User: The target is a MoaD/ThiS family protein from Thermoprotei, and the binder is an 82-residue minibinder.

Target sequence: MVKIKYIGYLAELAGRREEEFKINGKVKVKKLIEQRIKKGLEELVILVNGLPGSLETLVDDDDIVSILPVISGG

Starting binder: QRLNSERETRREMIRQLRRLGPAFRVLNEDAPDDADTIEVEVRGPDYPEPDEIELDVRGFPRMFRDDVAALRRFFRRLHLND

What does the site look like?

Model: It spans target strand residues, including V45, L47 and L68, a helix bearing Y9, loops around I7, R17 and P52, and the tail from P69 to G73. All structures and outcomes here are computed predictions, with no assay behind them. Each candidate is compared with the reference, the best design so far.

User: If we make G44D in the binder, do we lose affinity?

Model: No, we are predicted to gain it. The loop glycine has no lasting contact with the target, whereas aspartate rests against target G8 and hydrogen-bonds to the backbone of Y9. A short polar side chain seems well suited to this exposed backbone. G44D is carried forward.

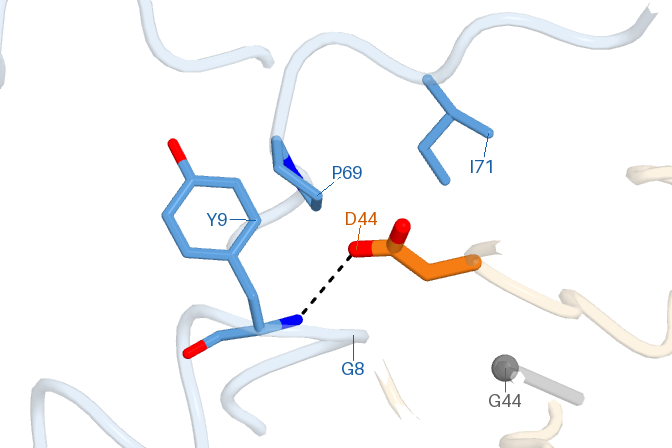
G44D is shown with the old residue in gray, the new one in orange, and target G8, Y9, P69 and I71 in blue. Throughout, dashed lines are the polar contacts of just the one model drawn; the text counts only contacts that most of the models share.

User: Briefly, what is the expected effect of L55I on binding?

Model: It is expected to diminish binding. Leucine on the binder's third strand sits against target L47, while isoleucine only grazes L47 and G50. Branching nearer the backbone probably spoils that hydrophobic fit, even though binder D44 gains contact with target Y9. L55 stays.

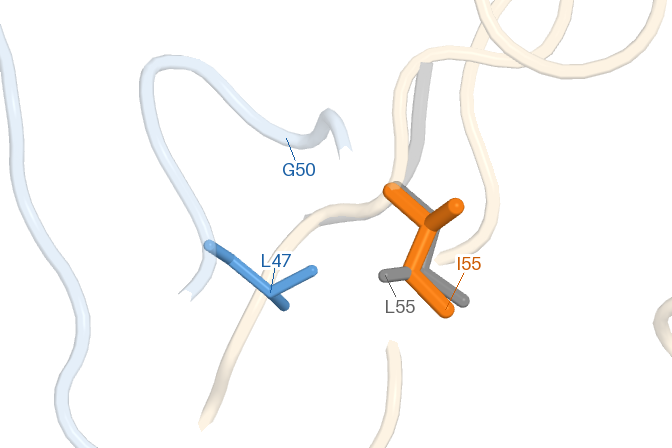
L55I is shown with target L47 and G50.

User: Following F60V, how does the binder compare with the reference?

Model: It is predicted to bind worse. Phenylalanine in the binder's second helix covers target L51 and P52, but valine just brushes L51, apparently too short for this patch. Elsewhere, binder I53 and L80 gain contacts, and R77 loses target V45. F60 stays.

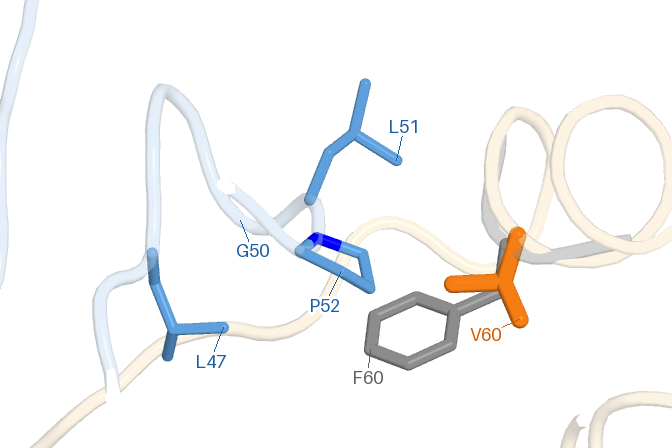
F60V is shown with target L47, G50, L51 and P52.

User: State how D56W alters the interaction with the target.

Model: The modelled interaction is diminished. Either residue at this third-strand position makes a backbone hydrogen bond with target G50 and lies against G50 and L51, and binder I53 even gains contact with target L47. The contacts do not explain the decline. D56 stays.

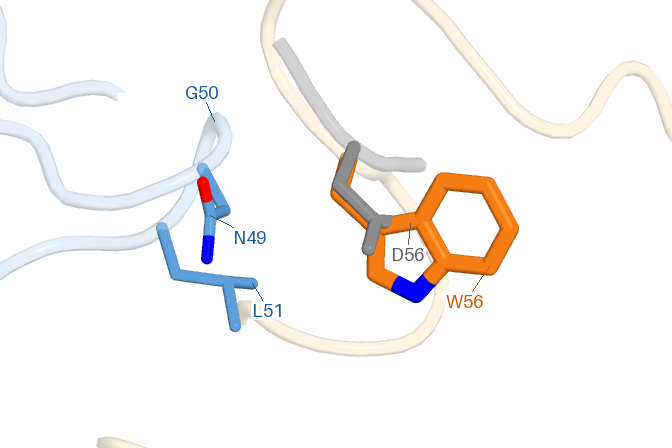
D56W is shown with target N49, G50 and L51.

User: Does F60M make the binder bind better?

Model: No, predicted binding stays about the same. Methionine reaches both target L51 and P52, as phenylalanine does, suggesting that a long hydrophobic chain can stand in for the ring. Binder F24 loses its contact with target I71, and L78 its backbone hydrogen bond to that residue, at no evident cost. The reference keeps F60.

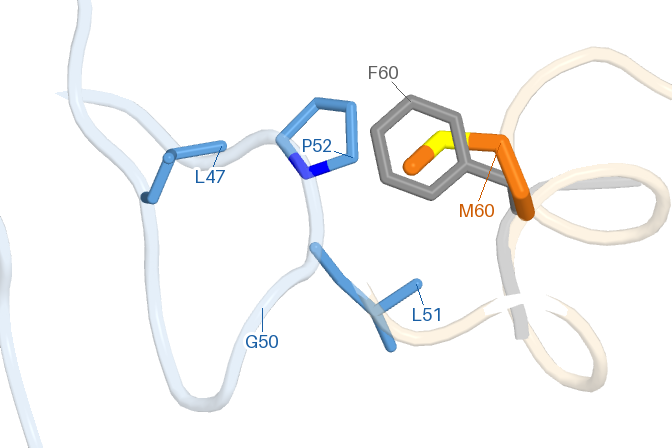
F60M is shown with target L47, G50, L51 and P52.

User: Would swapping the reference for the I53W candidate improve our binder?

Model: No, it is a large predicted setback. Isoleucine on the third strand nestles against target I7. With tryptophan, the binder cannot be placed reliably on the target, so its contacts are unknown. The ring may simply be too bulky. I53 stays.

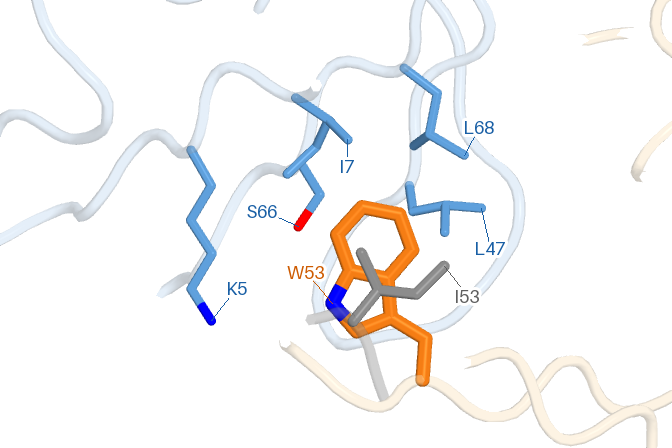
I53W is shown with target K5, I7, L47, S66 and L68.

User: If we make D46R, does affinity fall?

Model: No, computed affinity rises. Aspartate in this binder loop hardly reaches target Y9. Arginine lies against Y9 and hydrogen-bonds to the backbone of target V70, its length and hydrogen-bond donors plausibly letting it link helix and tail. Binder D44 also gains contact with target Y9, and binder I53 with target L47. D46R joins G44D in the reference.

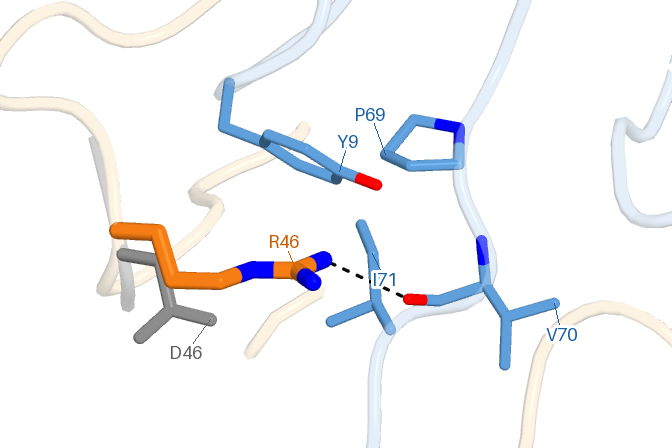
D46R is shown with target Y9, P69, V70 and I71.

User: What effect should I expect from F74I?

Model: Expect weaker binding. Phenylalanine in the binder's third helix spans target V45, L47 and P52, while isoleucine retains only P52. The broad ring likely covers a hydrophobic surface that the smaller, branched side chain cannot. F74 stays.

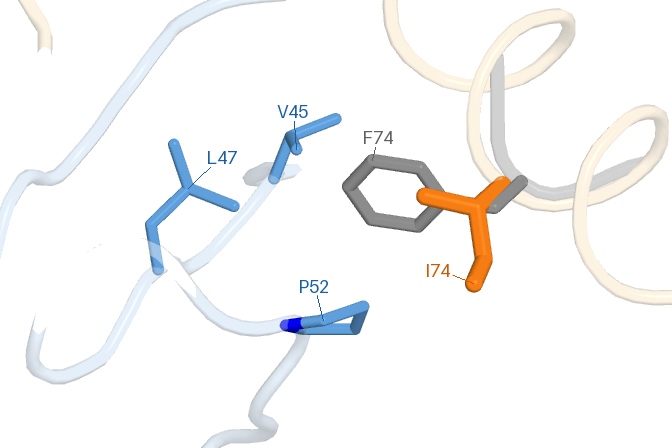
F74I is shown with target V45, L47 and P52.

User: After M63R, how does binding compare with the reference?

Model: It is predicted to be comparable. Methionine in the second helix touches target L51 and P52. Arginine gives up L51 but keeps P52 and hydrogen-bonds to its backbone, so the loss and gain may cancel. The reference keeps M63.

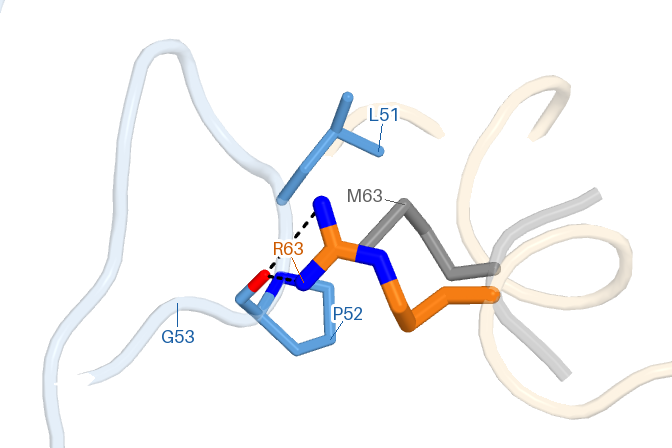
M63R is shown with target L51, P52 and G53.

User: How does D44M alter the interaction?

Model: The predicted interaction is greatly diminished. Aspartate in this loop contacts target G8 and Y9 and bonds to the Y9 backbone, whereas methionine keeps only G8. Binder R46, Y47 and I53 also lose contact with target Y9, A11 and L47, respectively. The aspartate's hydrogen bond may help seat the whole loop. D44 stays.

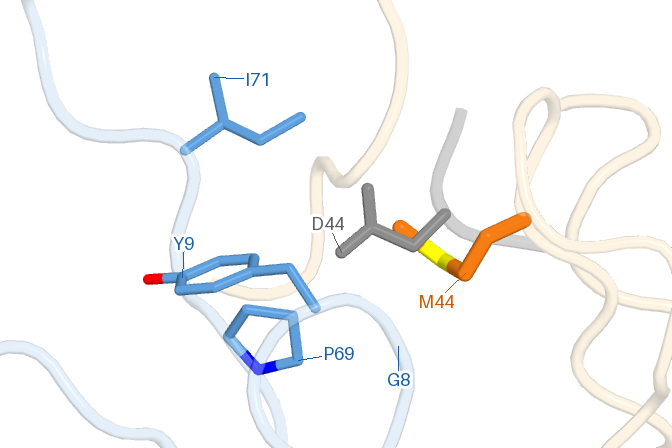
D44M is shown with target G8, Y9, P69 and I71.

User: Quick question: does L80R improve binding?

Model: Yes, modelled binding goes up. Leucine in the binder's terminal loop leans on target V70, while arginine instead forms a backbone-to-backbone hydrogen bond with target I71. The benefit may therefore come from how the loop lies along the tail, since no salt bridge appears. L80R is carried forward.

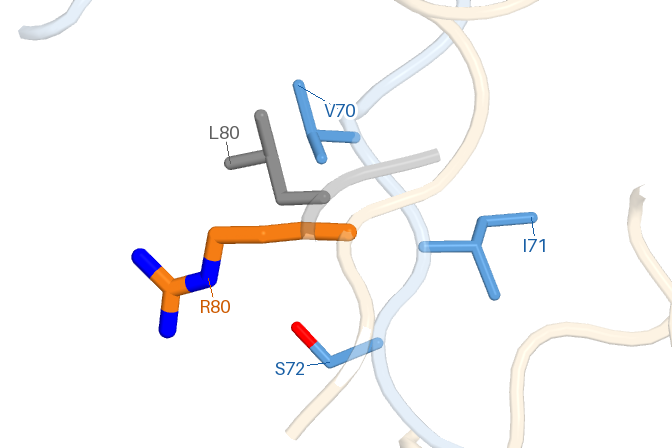
L80R is shown with target V70, I71 and S72.

User: With R80 in place, would switching to a D44M candidate be an improvement?

Model: No, it is predicted to be a major setback. Here aspartate touches target G8 and I71 and bonds to the Y9 backbone. Methionine lies against target P69 and I71 without that bond. Binder R46 loses both its Y9 contact and its bond to target V70, and binder H79 loses its bond to target G73. Hydrophobic contact seems a poor substitute for this polar anchor, and D44 stays.

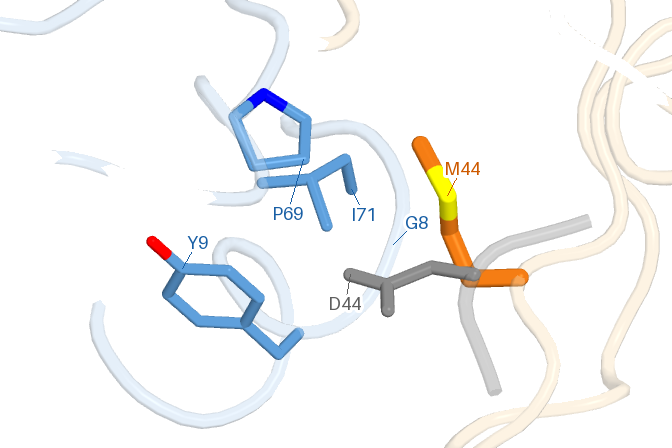
D44M is shown with target G8, Y9, P69 and I71.

User: Do we lose affinity with D51W?

Model: Yes, predicted affinity falls sharply. Aspartate on the third strand touches target I7, hydrogen-bonds to the G8 backbone and forms a salt bridge with R17. Tryptophan contacts all three and bonds to the target's Y6 backbone, but cannot pair with the charge. Binder R46 also loses its bond to target V70, and binder Y47 loses target G8 and A11. The missing salt bridge and disturbed loop probably both matter. D51 stays.

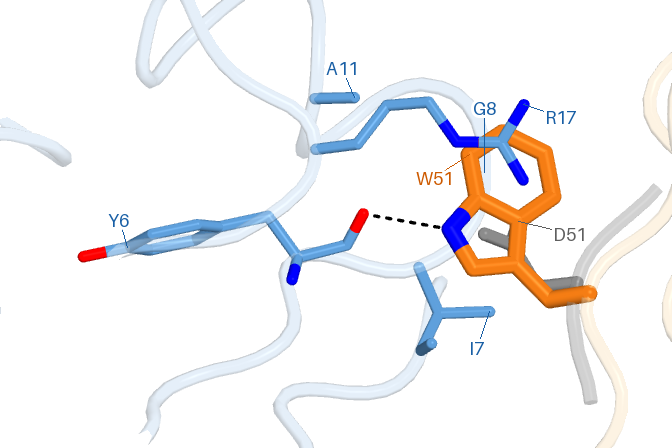
D51W is shown with target Y6, I7, G8, A11 and R17.

User: In short, what is L78I expected to do to binding?

Model: It is expected to weaken binding greatly. Both residues at this third-helix position touch target V45 and make a backbone hydrogen bond with I71, so the contacts leave the drop unexplained. Isoleucine's branching may suit the helix less well. L78 stays.

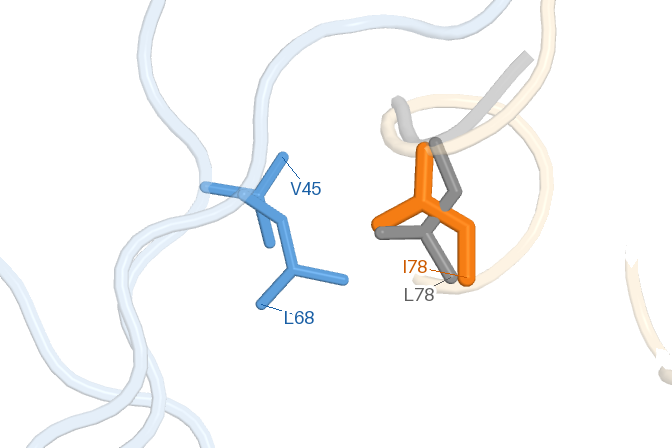
L78I is shown with target V45 and L68.

User: Following H79N, how does the candidate compare with the reference?

Model: Its computed binding is worse. Asparagine preserves the terminal-loop histidine's hydrogen bond to the backbone of target G73, but neighboring binder R80 loses its backbone bond with target I71. Histidine may help keep the loop aligned with the tail. H79 stays.

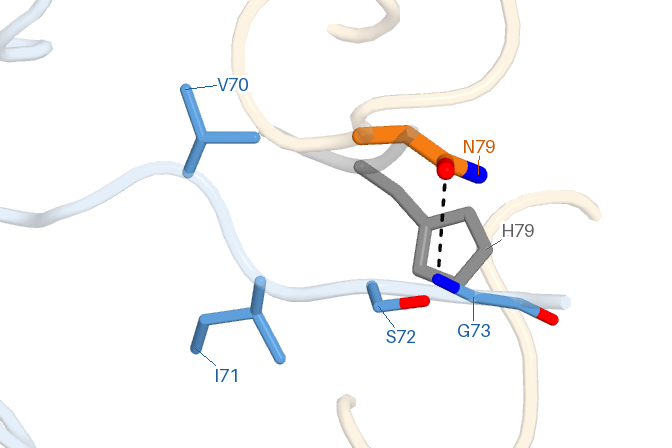
H79N is shown with target V70, I71, S72 and G73.

User: State how F60L changes the interaction.

Model: The interaction is predicted to weaken. Leucine keeps this second-helix position against target P52 but loses L51. Taken with valine and methionine, this suggests that the side chain must reach both residues, and being hydrophobic is not enough. F60 stays.

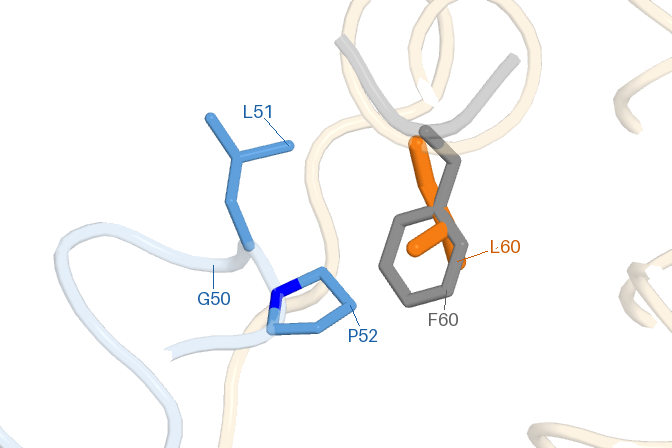
F60L is shown with target G50, L51 and P52.

User: Does P61L make it bind the target better?

Model: Yes, predicted binding goes up. Neither residue at this second-helix position holds a lasting contact with the target, so contacts do not account for the gain. Leucine generally favors helices more than proline does and might steady the segment carrying binder F60, M63 and F64. P61L is carried forward.

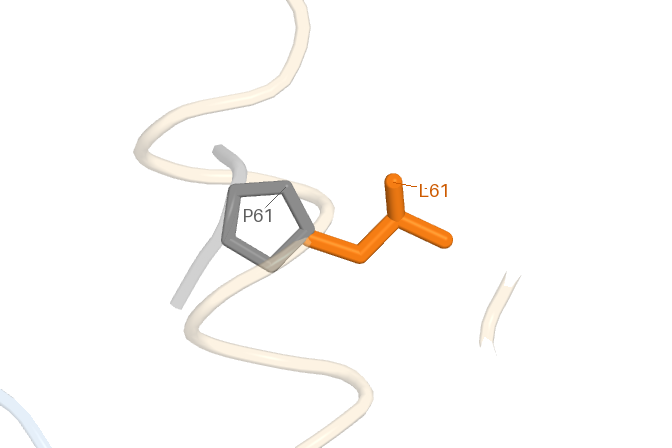
P61L is shown with no target residue near enough to be drawn.

User: Which design is best overall?

Model: The G44D/D46R/P61L/L80R candidate, which is predicted to bind far better than the start and has a confidently modelled interface.

Its sequence is: QRLNSERETRREMIRQLRRLGPAFRVLNEDAPDDADTIEVEVRDPRYPEPDEIELDVRGFLRMFRDDVAALRRFFRRLHRND

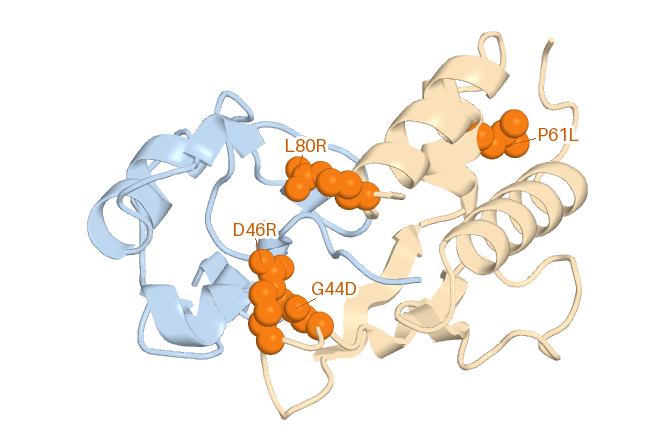
The final complex is shown with the target in pale blue, the binder in pale orange, and the G44D/D46R/P61L/L80R side chains as orange spheres.

User: What does this target want from a binder?

Model: The predictions favor well-fitted hydrophobic side chains alongside specific polar anchors. On the binder's third strand, I53 and L55 cover target I7 and L47. From the helices, the F74 ring spans target V45, L47 and P52, and L78 meets V45. Binder position 60 does best with enough reach for both target L51 and P52, which phenylalanine or methionine supplies.

For the polar anchors, they favor aspartate at binder position 44 for the target's Y9 backbone, arginine at 46 to link target Y9 and V70, and aspartate at 51 to pair with target R17. Binder H79 and R80 hydrogen-bond to the backbone of the target's tail. Aspartate at binder position 56 and leucine at 61 are also preferred, for reasons the contacts do not show, while 63 accepts methionine or arginine.

The binder mutations they disfavor are tryptophan at 51, 53 or 56, methionine at 44, isoleucine at 55, 74 or 78, valine or leucine at 60, and asparagine at 79. Even a change as conservative as leucine to isoleucine can carry a large predicted cost, so shape deserves as much attention as chemical class.